Designing a nanobody against a Methylobacterium DUF2190 protein

The target is a DUF2190 domain-containing protein from Methylobacterium, and the sequence shown may be just one domain of it.

Target sequence: MATNTAPVQPPAREYRAQVSHTVRRSVSFSDSTFVMPASIPAGALITSTQVLVATAFSAGAALTVGSAPGGNDIVAAADSAVTAAGVKRPDTATLKGPLAADTTLYGTITGGPAAGQAVVVFHYVPNNDA

Starting binder, a nanobody of 124 residues: QVQLQESGGGLVQAGESLRLSCAASGGTFSIKIMGWFRQAPGKEREFVASIVLSDGNPYAMDFVKGRFTISRDNSKNTLYLQMNSLKPEDTAVYYCAAQGRYGDLSKEEDYDYWGQGTQVTVSS

The two are predicted to dock like this:
């Protein structure tokens, strides 16, 4: 061992650059819009999109996520399927990366639901080559 | 304590423009979202537009799209509302509001801090 500080962790290296990062947020029927709590950095690839529906939203409800407020280029309403409980994987969204810029994720819940609870989860791999 | 101070209101004629400003001050800066609401006489307060301060993407109601533009300065301490092509129905008290969290962009109950309001009167 070369260091008296004990090499408690190896330095960050390119083989660790593929570690998936997670952005998540709980949402409910009382929300009409929401903002994910962290932006996804420029150059990143979105590797997984999940909507974990704990309580089914009222009939007619949908959930969207976009790169701009009111948009749906990340989760389209037809893919959200939030009126049934369970894990939804709307991974057919068009915006997956590499992202051109640091991207804030903006959500909506439409249809004016009277019930519903979910967690929205994104996984991404950043571009560590910069 | 976060304090919000609106300015720029006044009396204008229909078709004219007006720019509202809102200066934020006080305590440790923690504001995430700022927005504008308005209340016409005898009506409930309604959402106009808001912005996430970190990236500046606006969110606005359809009735003002194309006429009103929300923005903020580089310091993120001042919020603006540029109001073009004003109509008599835009007459209202305009309130600046802010959230210290990432709540709903359009729901007034999610806004924690409020200004005292500035009167905008649009005459024909």
């Amino acid at each position: 061992m070369a260091t008296n500080t004990a090499p408690v962790q190896p330095p960050a290296r390119e083989y660790r650059a593929q570690v998936s990062h997670t952005v998540r947020r709980s949402v409910s029927f009382s929300d009409s819009t929401f903002v994910m709590p962290a932006s996804i950095p420029a150059g990143a690839l979105i590797t997984s999109t999940q909507v974990l529906v704990a309580t089914a939203f009222s009939a007619g409800a949908a959930l969207t996520v976009g790169s701009a407020p009111g948009g749906n280029d990340i989760v389209a309403a037809a893919d959200s399927a939030v009126t049934a409980a369970g894990v939804k994987r709307p991974d057919t969204a068009t915006l997956k990366g590499p992202l051109a810029a640091d991207t804030t994720l903006y959500g909506t819940i439409t249809g004016g639901p009277a019930a519903g609870q979910a967690v929205v989860v994104f996984h991404y791999v950043p571009n560590n080559d910069a | 304590q976060v304090q919000l101070q609106e300015s720029g209101g006044g009396l204008v004629q229909a078709g004219e423009s007006l720019r509202l400003s809102c200066a934020a001050s006080g305590g440790t800066f923690s504001i995430k979202i700022m927005g504008w609401f308005r209340q016409a006489p005898g009506k409930e307060r309604e959402f106009v537009a808001s912005i996430v301060l970190s990236d500046g993407n606006p969110y606005a109601m359809d009735f003002v799209k194309g006429r009103f533009t929300i923005s903020r300065d580089n310091s993120k301490n001042t919020l603006y509302l540029q109001m073009n092509s004003l109509k008599p129905e835009d007459t209202a008290v305009y309130y600046c509001a802010a959230q210290g969290r990432y709540g709903d962009l359009s729901k007034e109950e999610d806004y924690d801090y409020w200004g005292q309001g500035t009167q905008v009167t649009v005459s024909s």

The site combines the target's strand residues Arg25, Thr33, Phe34, Val35 and Tyr106 with nearby loops, including Ser30 to Ser32 and Ser67 to Pro69. The binder meets it with its CDR2 and CDR3 loops. Numbering is sequential along each chain and follows no antibody scheme.

All structures and changes in binding described here come from computation, not experiment. Each candidate is an edited copy of the template, meaning the best design so far, and is compared with it. Edits are always to the binder.

1. Problem: Is tyrosine 102 to phenylalanine predicted to weaken or strengthen binding? Solution: Neither; predicted binding holds steady. In CDR3, the binder's Tyr102 rests against the target's Val35 and Pro37, while its backbone hydrogen-bonds to the target's Arg25. Phenylalanine loses the Pro37 contact but keeps the rest, so the hydroxyl seems dispensable. The template keeps tyrosine.

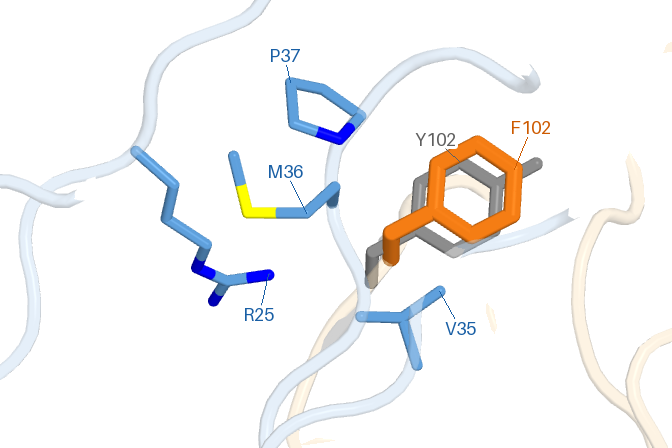
Tyrosine 102 to phenylalanine beside the target's Arg25, Val35 and Pro37, with the old side chain gray, the new one orange and target residues blue. The close-ups each come from a single predicted structure, whose polar contacts are dashed; the discussion ignores those that don't recur across predictions.

2. Problem: Does aspartate 55 to leucine hurt predicted binding? Solution: Yes, badly. The binder's Asp55, in CDR2, lies against the target's Tyr106 and hydrogen-bonds to it. With leucine, no reliable bound structure emerges. Leucine is similar in shape but cannot accept a hydrogen bond, which suggests that this spot needs a polar partner. The edit is dropped.

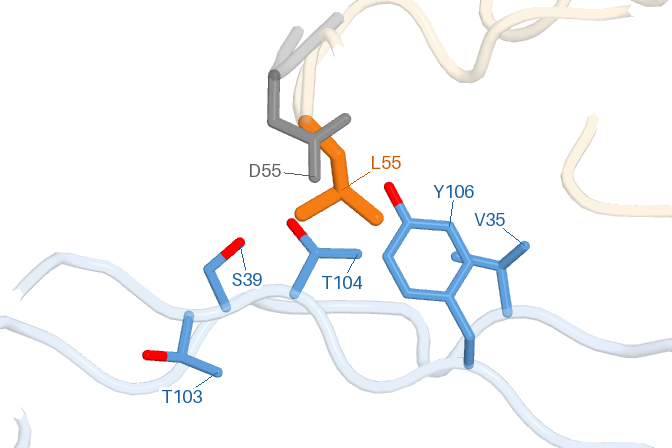
Aspartate 55 to leucine, overlaid on the template's pose, near the target's Thr104 and Tyr106.

3. Problem: Is predicted binding enhanced by valine 52 to tyrosine? Solution: No, it is greatly diminished. The binder's Val52, also in CDR2, makes nonpolar contact with the target's Tyr106. The candidate cannot be placed on the target with confidence, perhaps because a ring is too large for the space valine fills. Valine stays.

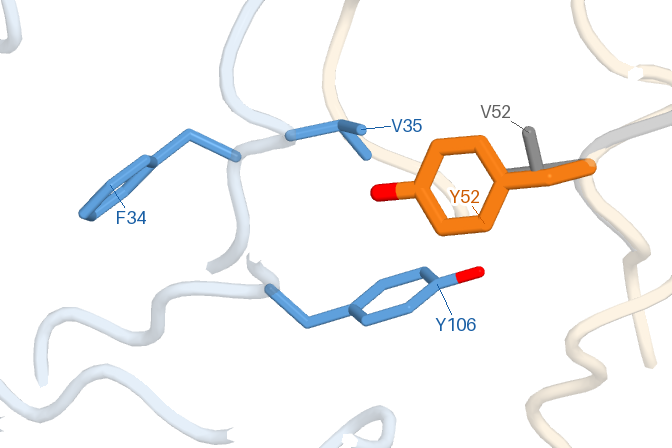
Valine 52 to tyrosine, overlaid on the template's pose, with the target's Phe34, Val35 and Tyr106.

4. Problem: Does serine 106 to asparagine make a stronger predicted binder than the template? Solution: Yes, stronger. Both side chains at this CDR3 position hydrogen-bond to the target's Ser32, and the differences appear nearby. The binder's Gly103 gains a backbone-to-backbone hydrogen bond with the target's Val35. The binder's Asp104 gives up its hydrogen bonds to the target's Thr33 and Ser32 side chain, forms a salt bridge with Arg25 and settles against Asp31. Asparagine may therefore help by reseating the loop. This candidate becomes the template.

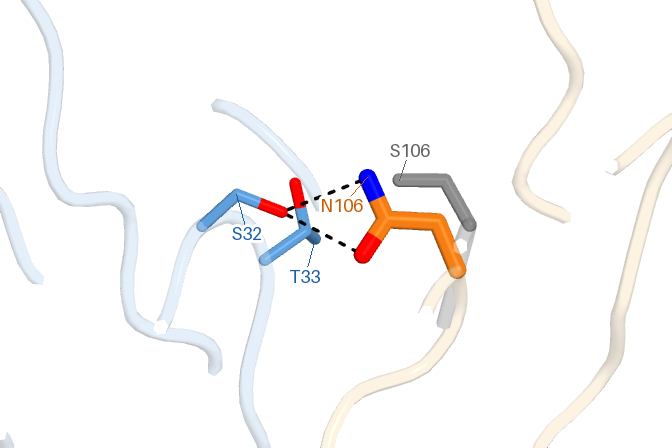
Serine 106 to asparagine, with the target's Ser32 and Thr33.

5. Problem: Rank the pair serine 54 to aspartate and aspartate 104 to tyrosine against the template: which is expected to bind more strongly? Solution: The template, by a wide margin. The binder's Ser54, in CDR2, only grazes the target's Thr104. Its Asp104, in CDR3, sits against the target's Asp31, Thr33 and Phe34, pairing with Arg25 and bonding to the Ser32 backbone. The candidate has no trustworthy binding geometry. Tyrosine adds bulk and cannot form the salt bridge, but this comparison cannot separate the edits. Neither is kept.

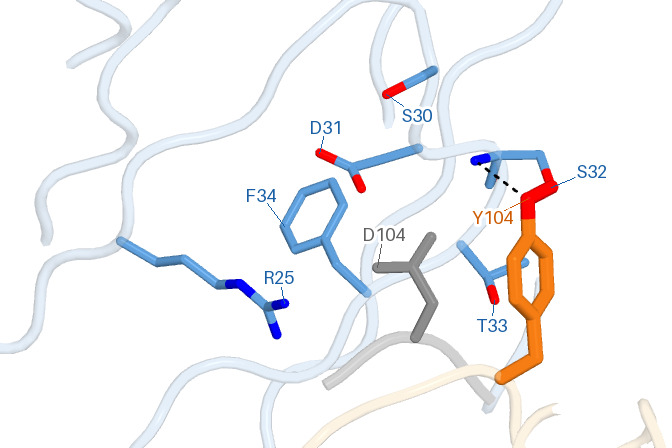
Aspartate 104 to tyrosine among the target's Arg25, Asp31, Ser32, Thr33 and Phe34.

6. Problem: Is asparagine 106 to glutamine deleterious to predicted binding? Solution: Yes, deleterious. Glutamine keeps the hydrogen bond to the target's Ser32 and adds packing against Ser32 and Thr33. However, the binder's Gly103 loses its backbone bond, and its Asp104 trades the salt bridge for its earlier hydrogen bonds. The loop returns to much the arrangement it had with serine, suggesting that side-chain length matters here. Asparagine stays.

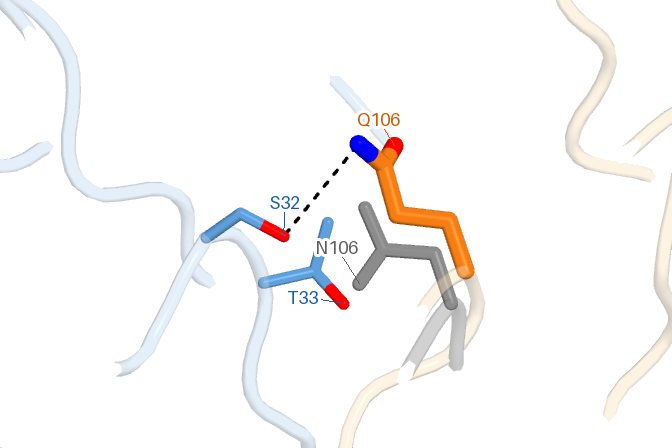
Asparagine 106 to glutamine, with the target's Ser32 and Thr33.

7. Problem: Do valine 52 to isoleucine and tyrosine 102 to serine together weaken or strengthen predicted binding? Solution: They weaken it sharply, and the modelled complex becomes uncertain. Isoleucine adds a carbon where the binder's Val52 meets the target's Tyr106, while serine removes the ring that covers the target's Val35 and Pro37. Crowding, lost packing or both could be responsible. The template is unchanged.

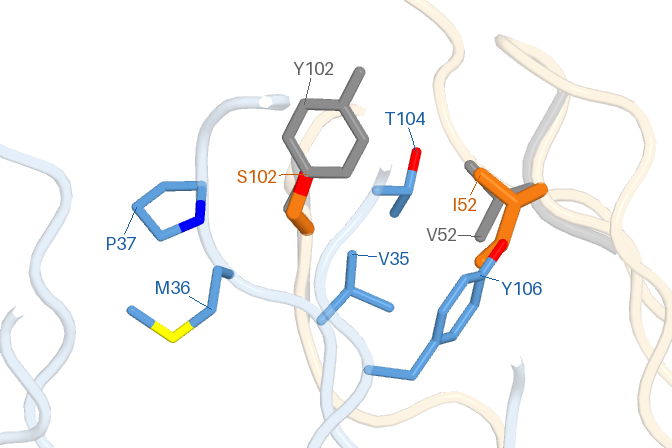
Tyrosine 102 to serine and valine 52 to isoleucine, overlaid on the template's pose, with the target's Val35, Pro37 and Tyr106.

8. Problem: Does leucine 105 to lysine hurt predicted binding? Solution: Yes, severely. The binder's Leu105, in CDR3, nestles among the target's Thr33, Val35 and Tyr106 and shares a backbone hydrogen bond with Thr33. Lysine yields no convincing complex. A charged group is probably costly to bury in this largely nonpolar patch. Leucine stays.

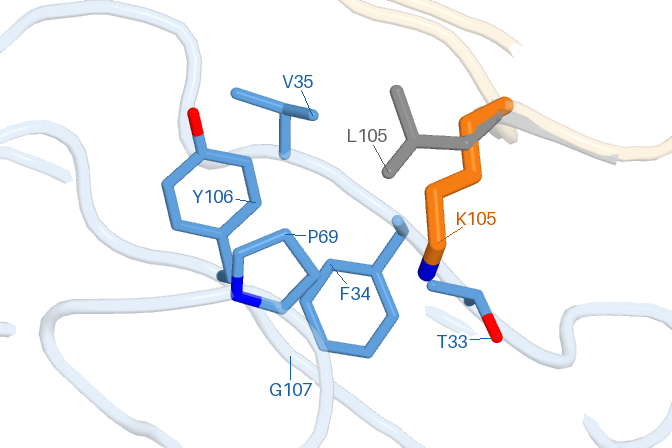
Leucine 105 to lysine, overlaid on the template's pose, near the target's Thr33, Val35, Pro69 and Tyr106.

9. Problem: Is predicted binding enhanced by tyrosine 102 to tryptophan together with asparagine 106 to phenylalanine? Solution: No, it falls steeply, and the binder's placement becomes unreliable. Tryptophan brings a larger ring to the target's Val35 and Pro37, and phenylalanine cannot make the side-chain hydrogen bond to the target's Ser32. Neither edit is tested alone, so the cause is unresolved. Both are dropped.

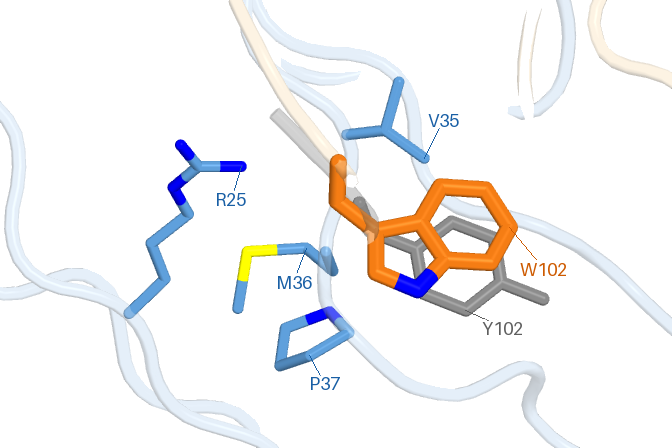
Tyrosine 102 to tryptophan beside the target's Arg25, Val35 and Pro37.

10. Problem: Does leucine 105 to isoleucine make a stronger predicted binder than the template? Solution: No, a much weaker one. Isoleucine keeps the backbone bond and packing with the target's Thr33 but no longer reaches Val35 or Tyr106. The binder's Tyr59 also loses its packing on Thr33, although its Ser54 gains a hydrogen bond to the target's Thr104. These isomers branch at different carbons, so the patch appears to select for shape as well as nonpolar character. Leucine is retained.

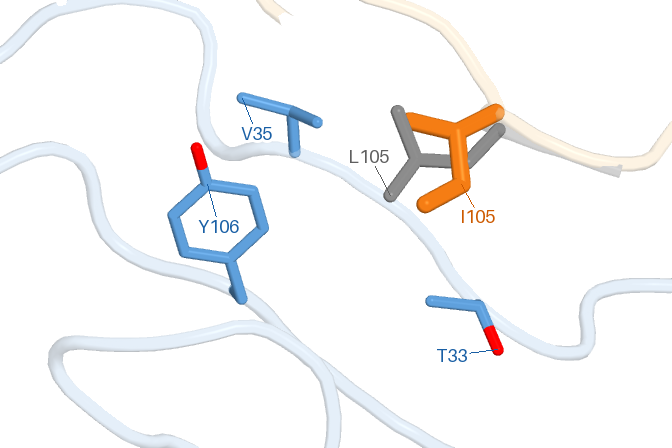
Leucine 105 to isoleucine, with the target's Thr33, Val35 and Tyr106.

11. Problem: Rank the pair proline 58 to threonine and aspartate 104 to asparagine against the template: which is expected to bind more strongly? Solution: The candidate appears stronger. At position 58, in CDR2, either residue only brushes the target's Pro69. At 104, asparagine gives up the salt bridge to the target's Arg25, but replaces a like-charge encounter with Asp31 by a hydrogen bond and keeps the bond to the Ser32 backbone. The binder's Leu105 shifts its packing from the target's Thr33 to Pro69. Relief of repulsion is a plausible reason, though this comparison cannot credit either edit alone. Both enter the template.

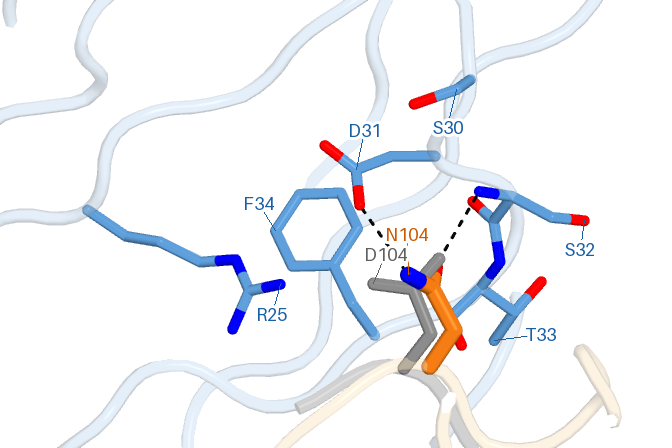
Aspartate 104 to asparagine among the target's Arg25, Asp31, Ser32, Thr33 and Phe34.

12. Problem: Is arginine 101 to glutamate deleterious to predicted binding? Solution: No; it is advantageous. Neither residue at this CDR3 position makes lasting contact with the target, so the contacts do not explain the gain. Reversing the charge might affect loop shape or longer-range electrostatics. Glutamate is carried forward.

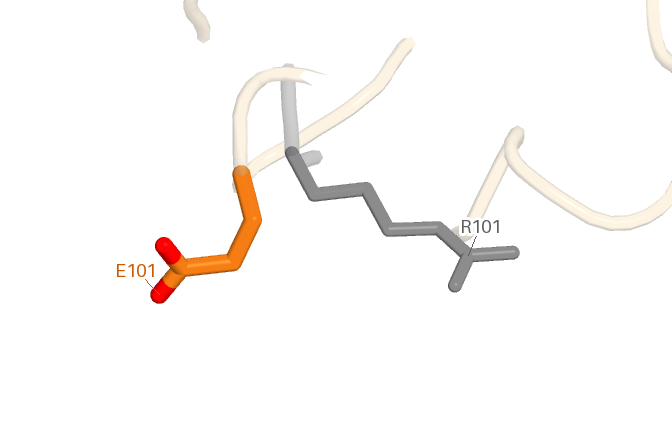
Arginine 101 to glutamate, with no target residue close enough to be drawn.

13. Problem: Is asparagine 106 to serine predicted to weaken or strengthen binding? Solution: It weakens it. Serine now makes only glancing contact with the target's Ser32, and the binder's Asn104 loses its hold on the target's Asp31 and Ser32 backbone. Added packing by the binder's Asp55, Asn57 and Leu105 evidently does not compensate. Again, position 106 seems to govern how residue 104 sits. The template keeps asparagine.

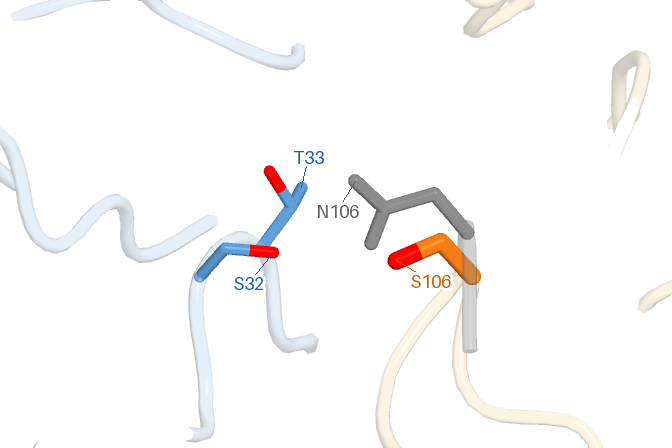
Asparagine 106 to serine, with the target's Ser32 and Thr33.

14. Problem: Does asparagine 104 to leucine hurt predicted binding? Solution: Yes, greatly. The binder's Asn104 hydrogen-bonds to the target's Asp31 and Ser32 backbone while packing against Thr33 and Phe34. With leucine, no dependable bound arrangement is found. The sizes are similar, so the loss of the polar amide is the likely cause. The edit is dropped.

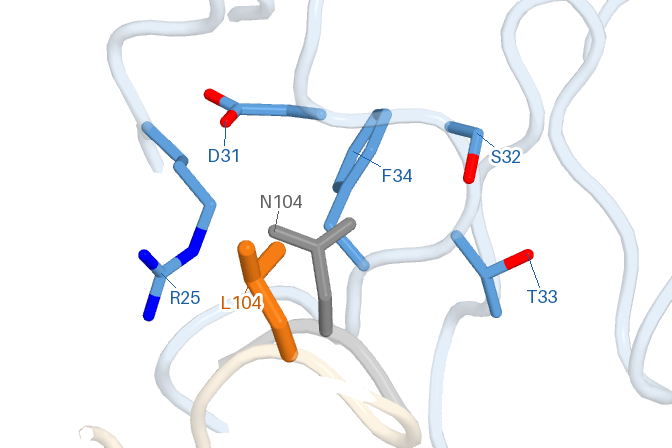
Asparagine 104 to leucine, with the target's Arg25, Asp31, Ser32, Thr33 and Phe34.

15. Problem: Is predicted binding enhanced by asparagine 104 to tyrosine? Solution: No, it is much diminished. The ring lies against the target's Ser32 and Phe34, but asparagine's hydrogen bonds are gone, as is its packing on Asp31 and Thr33. The binder's Asn57 and Leu105 pick up packing on the target's Ala68 and Thr33, respectively. Tyrosine seems too long to put its polar group where the amide sits. Asparagine stays.

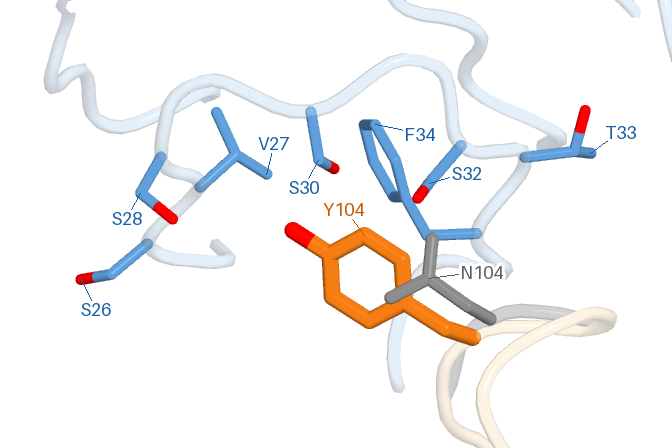
Asparagine 104 to tyrosine, near the target's Ser30, Ser32, Thr33 and Phe34.

16. Problem: Does asparagine 104 to aspartate make a stronger predicted binder than the template? Solution: No, weaker. Aspartate keeps the packing and the bond to the target's Ser32 backbone, but sets a negative charge beside the target's Asp31 in place of a hydrogen bond. The binder's Lys107 gains a salt bridge with Asp31 and a hydrogen bond to Ser30, while its Asn57 loses a bond to the target's Ser67 backbone. This single edit supports the idea that the neutral amide contributes to the gain in candidate 11. The template is unchanged.

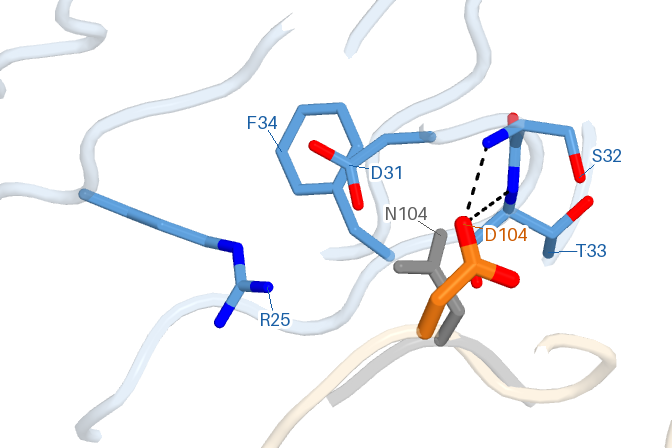
Asparagine 104 to aspartate, with the target's Arg25, Asp31, Ser32, Thr33 and Phe34.

17. Problem: Rank the pair asparagine 57 to tyrosine and lysine 107 to isoleucine against the template: which is expected to bind more strongly? Solution: The template. In CDR2, Tyr57 keeps the packing on the target's Pro69 and Tyr106 and adds Ala68, but loses the hydrogen bond to the Ser67 backbone. In CDR3, Ile107 exchanges a bond to the target's Ser30 backbone for packing on Asp31 and Ser32. The binder's Asn106 gains a bond to the target's Thr33 backbone. Trading hydrogen bonds for packing may be a poor bargain, though the edits cannot be judged separately. Neither is kept.

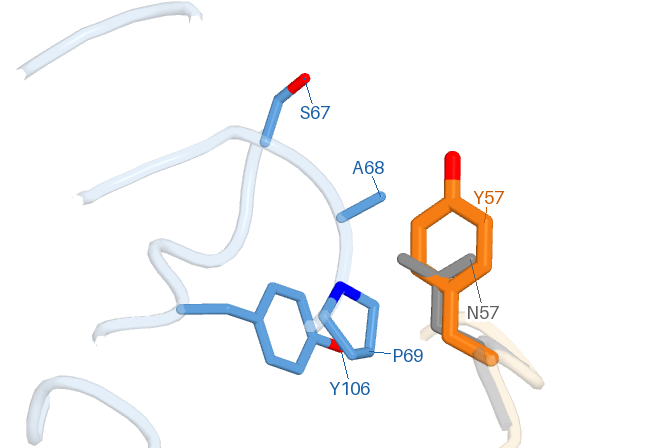
Asparagine 57 to tyrosine, with the target's Ser67, Ala68, Pro69 and Tyr106.

The best design overall is candidate 12. It carries proline 58 to threonine, arginine 101 to glutamate, aspartate 104 to asparagine and serine 106 to asparagine. It is predicted to bind far better than the starting nanobody, and its interface is modelled with confidence.

Final sequence: QVQLQESGGGLVQAGESLRLSCAASGGTFSIKIMGWFRQAPGKEREFVASIVLSDGNTYAMDFVKGRFTISRDNSKNTLYLQMNSLKPEDTAVYYCAAQGEYGNLNKEEDYDYWGQGTQVTVSS

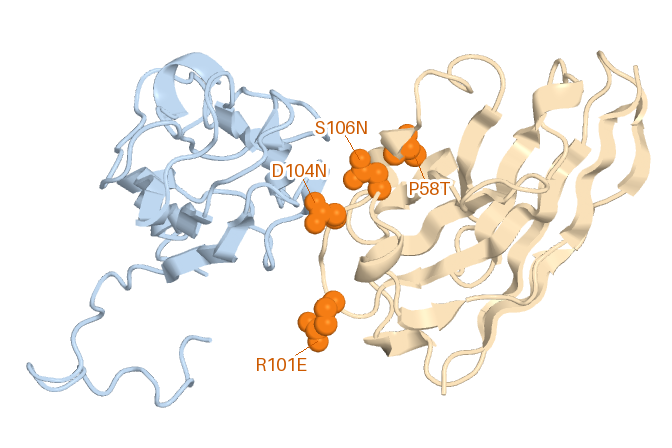
The whole final complex, with the target pale blue, the binder pale orange and the side chains that differ from the start as orange spheres.

What does this target want from a binder? The predictions favor a CDR3 that runs along the target's Thr33 to Val35 strand, held by backbone hydrogen bonds from the binder's Gly103 and Leu105. Position 105 does best with leucine, whose shape suits the target's Val35, Pro69 and Tyr106. Position 102 accepts either tyrosine or phenylalanine over the target's Val35. Facing the target's Asp31 and Ser32, binder positions 104 and 106 both do best with asparagine, a short, neutral hydrogen-bonding side chain. Glutamate is preferred to arginine at 101, for reasons the contacts leave open.

In CDR2, the predictions favor keeping compact Val52 and polar Asp55 against the target's Tyr106. The support for the binder's Asn57, Thr58 and Lys107 is less direct, because they change only in pairs.

The substitutions to avoid, by these predictions, are tyrosine at 52, leucine at 55, a nonpolar, bulky or acidic residue at 104, lysine or isoleucine at 105, and serine or glutamine in place of asparagine at 106.